# Substitutions in a minibinder against acetyl-CoA carboxylase

Target, acetyl-CoA carboxylase (possibly a single domain): MNSDKEAALINERIDASFKRLPNTRYQINVVFNHYSKDFNFLMYVAHPKKRSRSIPLHTVETDDLVYLESLIKRIKAHTQLTITYTGFVGEKWPSDLQPIQKTSAVGDDTQYLKEKKRGN

Starting minibinder, 71 residues: MSDDELDDLIEYYEDQMVKIYLQGKITPEARARFERLLRRYERIIEEVKDEDLKEMAKMFGVGYKNAVLNQ

Structure prediction before any mutation:
């Protein structure tokens, strides 16, 4: 499946899952599974009085960040929902070398602080 | 059964279906197990009285059906 067709599929499933329920927060979460070498797209749905859940949208069967970046551009052109990233610590967008995953307020040097402070 | 009790069952079936999705490529055995979980899930959500809870559960079911069965 090429990036145009995969983006269209993901956008269709975003629209199908986004019902604008009252008091409900929607976000897209992209999970990089380093074991299976894929990107999992999920809709995160949260309500203050109901448990939060993640609804899968699609699994992109590649670990190619150039390909992922092209998908994300098309998805951002389609939706205003916030996109969050999990499993991308240390990964950077190929186009501008900016970090993909926003970590703590400590910024780009978070890794050395984690190792020094936690012993992980 | 109350909506709270039904939501506990819904969460249980969601967690089981999530585990199958996260395994990656679906074997025929995993597919058959997923289909059984999904049928139970769909029956349970029809008992829910709170329409918002029911609608969210239906969206979850559609999402997992598409992601696991219609890859």
């Amino acid at each position: 499946m090429n990036s145009d067709k995969e983006a269209a599929l993901i956008n269709e499933r975003i629209d199908a899952s986004f019902k604008r329920l009252p008091n409900t927060r929607y976000q897209i979460n992209v999970v990089f599974n380093h074991y299976s070498k894929d990107f999992n797209f999920l809709m995160y749905v949260a309500h203050p009085k109901k448990r939060s859940r993640s609804i899968p949208l699609h699994t992109v069967e590649t670990d190619d960040l150039v390909y992922l970046e092209s998908l994300i551009k098309r998805i951002k052109a389609h939706t205003q929902l916030t996109i969050t990233y999990t499993g991308f610590v240390g990964e950077k967008w190929p186009s501008d070398l900016q970090p993909i995953q926003k970590t703590s307020a400590v910024g780009d040097d978070t890794q050395y602080l984690k190792e020094k402070k936690r012993g992980n | 059964m109350s909506d709270d009790e039904l939501d506990d069952l819904i969460e249980y079936y969601e967690d089981q279906m999530v585990k199958i999705y996260l395994q990656g490529k679906i074997t025929p055995e995993a597919r058959a197990r997923f289909e059984r979980l999904l049928r139970r899930y769909e029956r349970i959500i029809e008992e829910v009285k709170d329409e918002d809870l029911k609608e969210m559960a239906k969206m979850f079911g559609v999402g997992y059906k598409n992601a696991v069965l219609n890859q």

The site centred on a target strand running from R53 to T59, flanked by a basic loop bearing K50 and R51 and by the surface around S17 and L21. Helix 1 of the starting binder placed D7, E11 and E14 by the target's arginines and Y21 near the far end of the strand. Helix 3 presented M56, M59, F60 and Y64, among others.

All structures and binding outcomes described here were computed, and none was measured experimentally. Each mutant was compared with the best design up to that point, called the template. Residues belong to the binder unless identified as the target's.

## 1. M56->F

In the prediction, the M56->F mutant looked no better or worse than the template, which was kept. The helix 3 methionine had rested against target L21, K50 and R53. Phenylalanine retained the first two and reached target T24, V45 and H47, but left R53. Elsewhere, Y21 lost its hydrogen bond to target T59, so gains and losses may have cancelled.

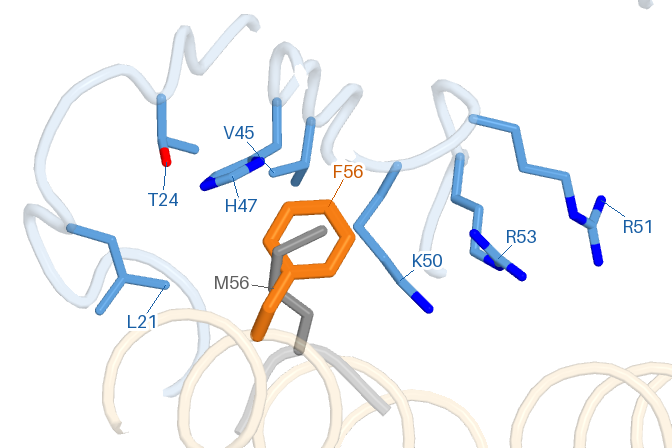
The M56->F substitution, with the old side chain in gray, the new one in orange and target residues, including L21, V45, H47 and R53, in blue. Only one of the repeated predictions is pictured each time, with dashes for its possible hydrogen bonds; the description keeps to bonds found in a majority of the models.

## 2. E14->D and Y21->H

The variant carrying E14->D and Y21->H was a worse predicted binder than the template and was dropped. In helix 1, E14 had formed salt bridges with target R51 and R53, while Y21 had touched target P56 and hydrogen-bonded to target N40 and T59. The mutant could not be placed reliably on the target. Both shorter side chains may have fallen short of their partners, but their effects could not be separated.

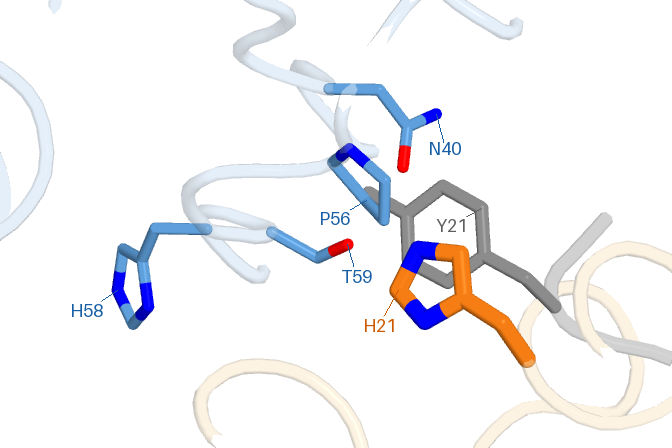
The Y21->H substitution with target N40, P56, H58 and T59.

## 3. D52->Q

When D52->Q was introduced, predicted binding was essentially unchanged, and aspartate was retained. This helix 3 residue had only grazed target L21, P22 and K50. The longer, neutral glutamine formed hydrogen bonds with target T24, H47 and the backbone of P22. Such bonds replace ones made to water, which may be why they brought no net benefit.

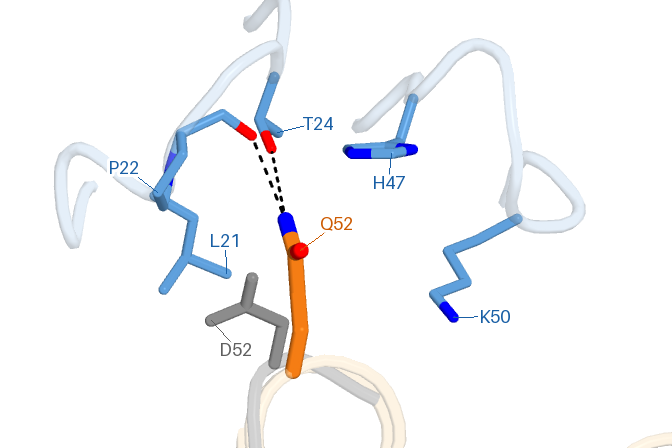
The D52->Q substitution with target L21, P22, T24, H47 and K50.

## 4. Q71->H

With Q71->H, computed binding came out about equal to that of the template, which stayed in place. Neither side chain made lasting contact with the target from the binder's C terminus. Packing of M56 against target L21 and of F60 against target I55 lapsed without evident cost.

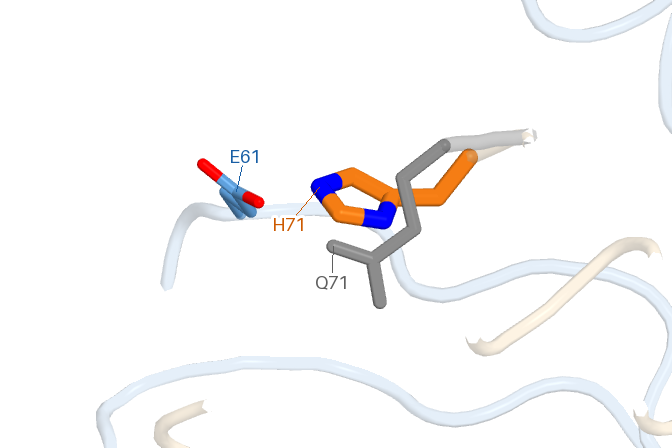
The Q71->H substitution with target E61.

## 5. D50->A

The D50->A mutant looked like a step backward in predicted binding and was discarded. D50, in a binder loop, had formed a salt bridge with target K50. Alanine removed the charge, and the resulting complex was too uncertain for its contacts to be read. An aspartate just ahead of a helix can also stabilise the first turn, so the cause may have been structural as well as electrostatic.

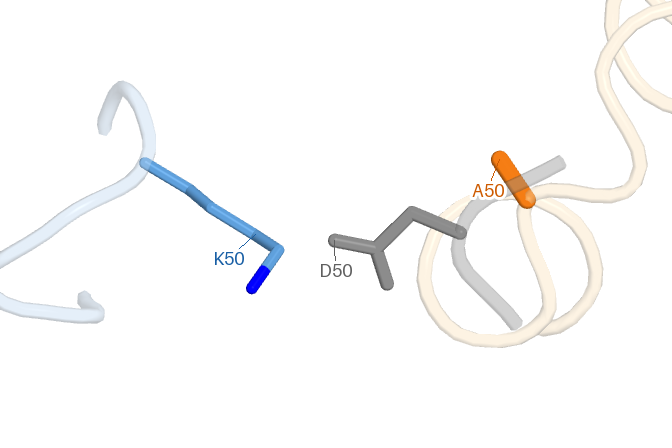
The D50->A substitution with target K50, the mutant being superimposed on the template's pose.

## 6. M56->E

The M56->E variant was predicted to be about as good a binder as the template and was not adopted. Glutamate gave up methionine's contacts with target L21 and K50, but stayed against target R53 and formed a salt bridge with it. That pairing, together with new contacts from Y21 to target F41 and L42, may have offset the lost packing. The bridge from D50 to target K50 also disappeared, suggesting that the bridge itself was dispensable.

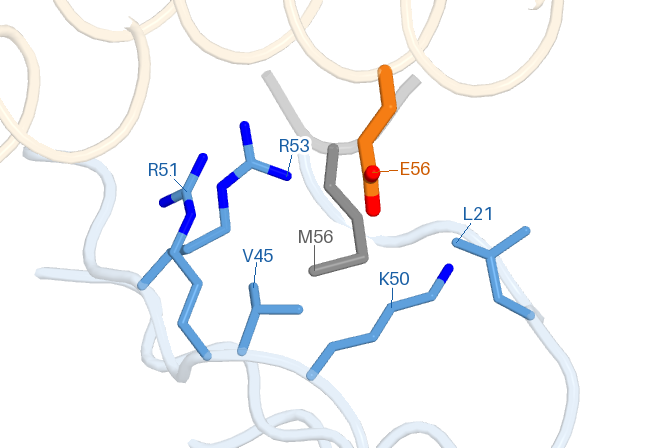
The M56->E substitution with target L21, V45, K50, R51 and R53.

## 7. Y64->F

On introducing Y64->F, the computed verdict was little change, and the template stood. Removing the hydroxyl from this helix 3 residue eliminated a hydrogen bond to the backbone of target S54, while the ring stayed against target P56. L22 gained contacts with target N33 and N40, and D50 again parted from target K50. The hydroxyl therefore appeared unnecessary.

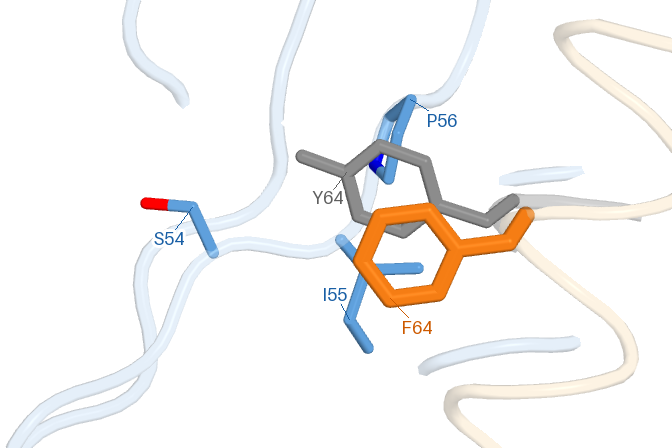
The Y64->F substitution with target S54, I55 and P56.

## 8. M59->R

With M59->R, predicted binding came out roughly level with the template, so methionine remained. From helix 3, M59 had lain against target S17, K19 and I55. Arginine hydrogen-bonded to the backbone of target A16 and still touched target K19, but brought a positive charge close to that lysine. Repulsion may have cancelled the value of the new bond.

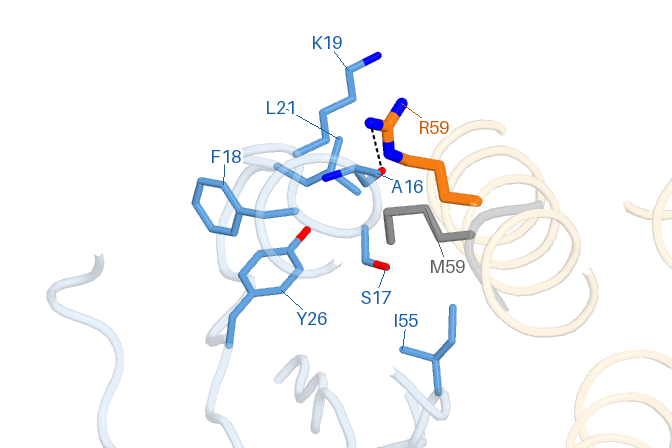
The M59->R substitution with target residues including A16, S17, K19 and I55.

## 9. M56->I

The M56->I mutant looked like a large improvement in predicted binding and became the template. Isoleucine kept methionine's contacts with target L21 and R53 and exchanged target K50 for V45 and H47. Nearby, D52 settled against target L21, while Y21 lost its hydrogen bond to target T59.

Phenylalanine had also reached target V45 and H47 but had left R53, whereas glutamate had held only that arginine. The compact, branched isoleucine spanned both sides of the patch, and it has less flexibility to lose on binding than methionine. Shape thus probably mattered more than hydrophobicity alone.

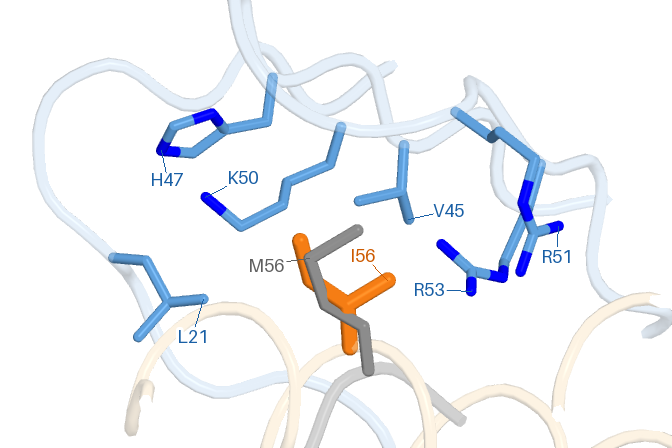
The M56->I substitution with target L21, V45, H47, K50, R51 and R53.

## 10. I10->Q

The I10->Q variant was a poorer predicted binder than the template and was set aside. I10, in helix 1, had only brushed target R51 and R53. Glutamine made a hydrogen bond to target K50, and D7 also paired with that lysine, but D50 lost its bridge to it. E11 packing and an E14 salt bridge at target R51 were lost too. The new polar group may have rearranged the charged network unfavourably.

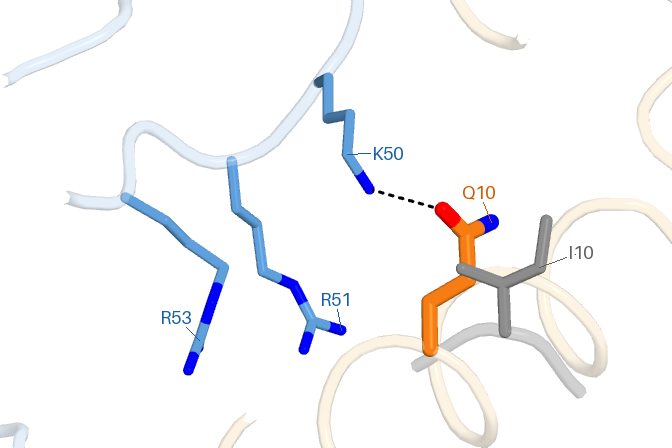
The I10->Q substitution with target K50, R51 and R53.

## 11. M59->W

When M59->W was introduced, predicted binding was severely impaired, and the mutant was rejected. In this template, M59 had nestled against target F18, K19 and Y26, whereas tryptophan made only glancing contact with target S17 and K19. The binder shifted, gaining contacts at Y21 but losing the salt bridges from D7 to target R53 and from D50 to target K50. The rigid indole probably did not fit a space that had accepted flexible methionine and arginine.

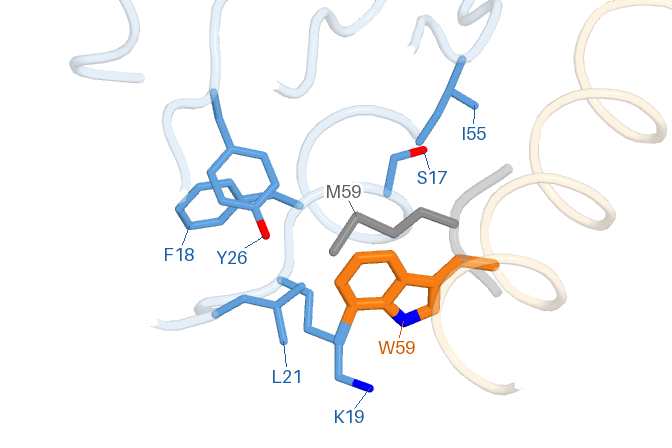
The M59->W substitution with target residues including S17, F18, K19 and Y26.

## 12. E55->M

With E55->M, modelled binding came out weaker than for the template, and glutamate was kept. E55, in helix 3, had touched target K19 and L21, but methionine retained only the leucine. Among other changes, D52 lost contact with target L21 and I56 with target V45. An acidic side chain may suit the neighbouring target lysine better than a neutral one, although this template showed no salt bridge between them.

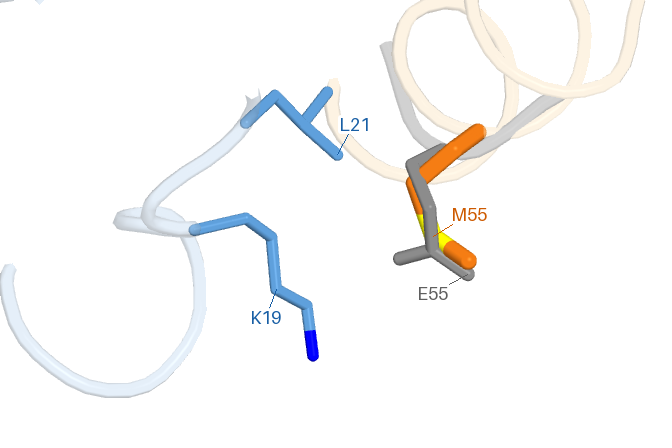
The E55->M substitution with target K19 and L21.

## 13. E11->Y and Y64->V

The mutant combining E11->Y and Y64->V looked like an improvement in the prediction, and both substitutions were carried forward. In helix 1, Y11 lost glutamate's salt bridge to target R51 but still lay against it, as aromatic rings often do with arginine. V64 preserved contact with target P56 without tyrosine's hydrogen bond to the target S54 backbone. D52 moved from target L21 to H47, where it formed a hydrogen bond. Neither substitution was tested alone, so the gain could not be assigned to either.

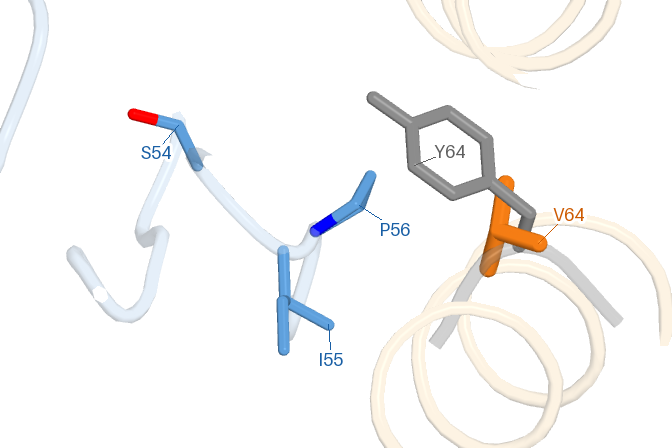
The Y64->V substitution with target S54, I55 and P56.

## 14. Y21->Q and E55->L

The variant with Y21->Q and E55->L was a far worse predicted binder than the template and was abandoned. Q21 kept tyrosine's contact with target P56 and its hydrogen bond to target T59, but lost a bond to the target H58 backbone. L55 still touched target K19 but could not form the salt bridge that E55 had made in this template. Losing the ring, the charge or both could have been responsible, although the earlier E55->M result suggested that position 55 contributed.

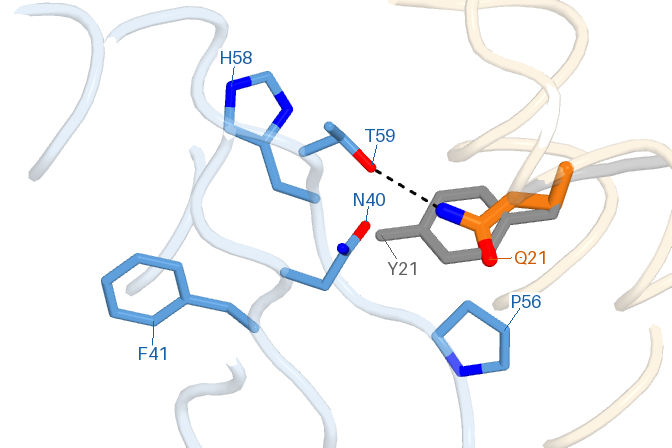
The Y21->Q substitution with target N40, F41, P56, H58 and T59.

## 15. Y21->W

On introducing Y21->W, the computed verdict was stronger binding, and this mutant became the template. Tryptophan maintained the contact with target P56 and the hydrogen bond to target T59. It gave up the bond to the target H58 backbone but added packing against target N40, L42 and H58. Elsewhere, D8 gained a salt bridge with target R51. The broader ring probably covered these target strands more fully than tyrosine had.

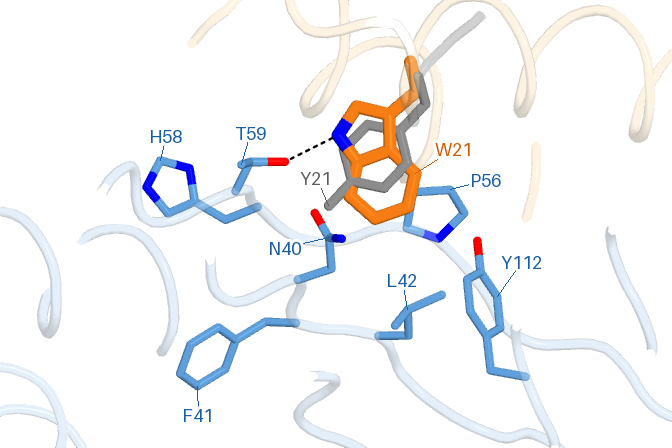
The Y21->W substitution with target residues including N40, L42, P56, H58 and T59.

## 16. D7->T

With D7->T, predicted binding came out about the same as for the template, which was retained. D7, in helix 1, had formed salt bridges with target R51 and R53, whereas threonine made no persistent contact. D8 also lost its bridge to target R51. However, E14 gained one to that arginine and Y11 added contacts with both, suggesting that neighbours along the helix could compensate.

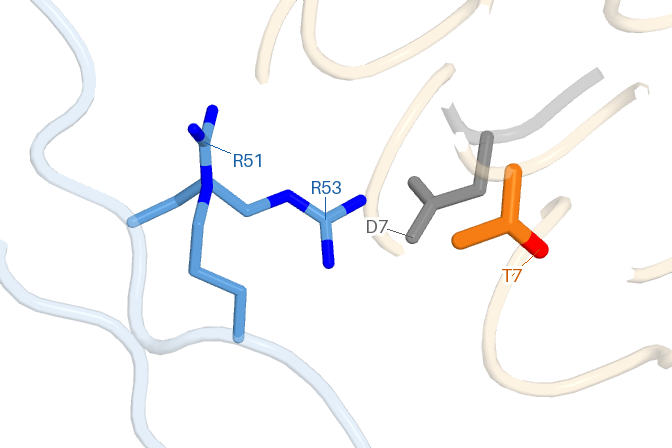
The D7->T substitution with target R51 and R53.

## The best design and what the target favoured

The best design was mutant 15, which carried E11->Y, Y21->W, M56->I and Y64->V. Its interface was modelled with confidence, and it was predicted to bind far better than the starting design.

Final sequence: MSDDELDDLIYYYEDQMVKIWLQGKITPEARARFERLLRRYERIIEEVKDEDLKEIAKMFGVGVKNAVLNQ

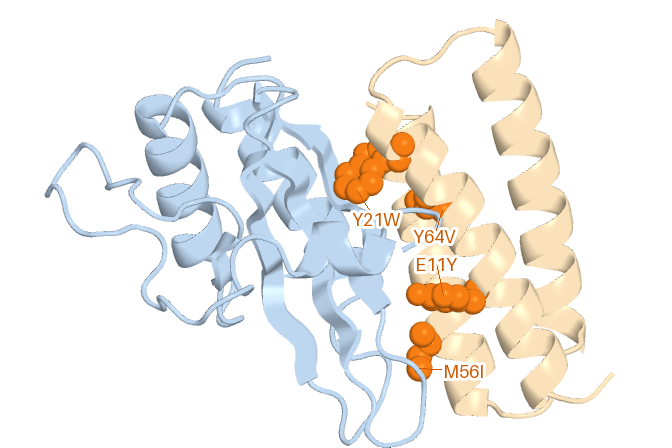
The final complex, with the target in pale blue, the binder in pale orange and the side chains that differ from the start as orange spheres.

The predictions favoured well-fitted nonpolar side chains at two binder positions: a compact, branched isoleucine at 56, against target L21, H47 and R53, and a large aromatic at 21, across target N40, L42, P56 and H58. Position 59 suited a flexible chain such as methionine. F60, V64 and A67 covered target P56, with no hydroxyl needed at position 64, although valine there was tested only together with tyrosine at 11.

Around this core, the predictions favoured acidic residues facing the target's basic ones: D50 by target K50, E55 near target K19, and a partly redundant helix 1 cluster by target R51 and R53. They disfavoured a bulky ring at 59, the neutral replacements tried at 50 and 55, glutamine in place of I10, and both double mutants that reduced the side chain at 21. Additional hydrogen bonds alone did not reliably strengthen predicted binding.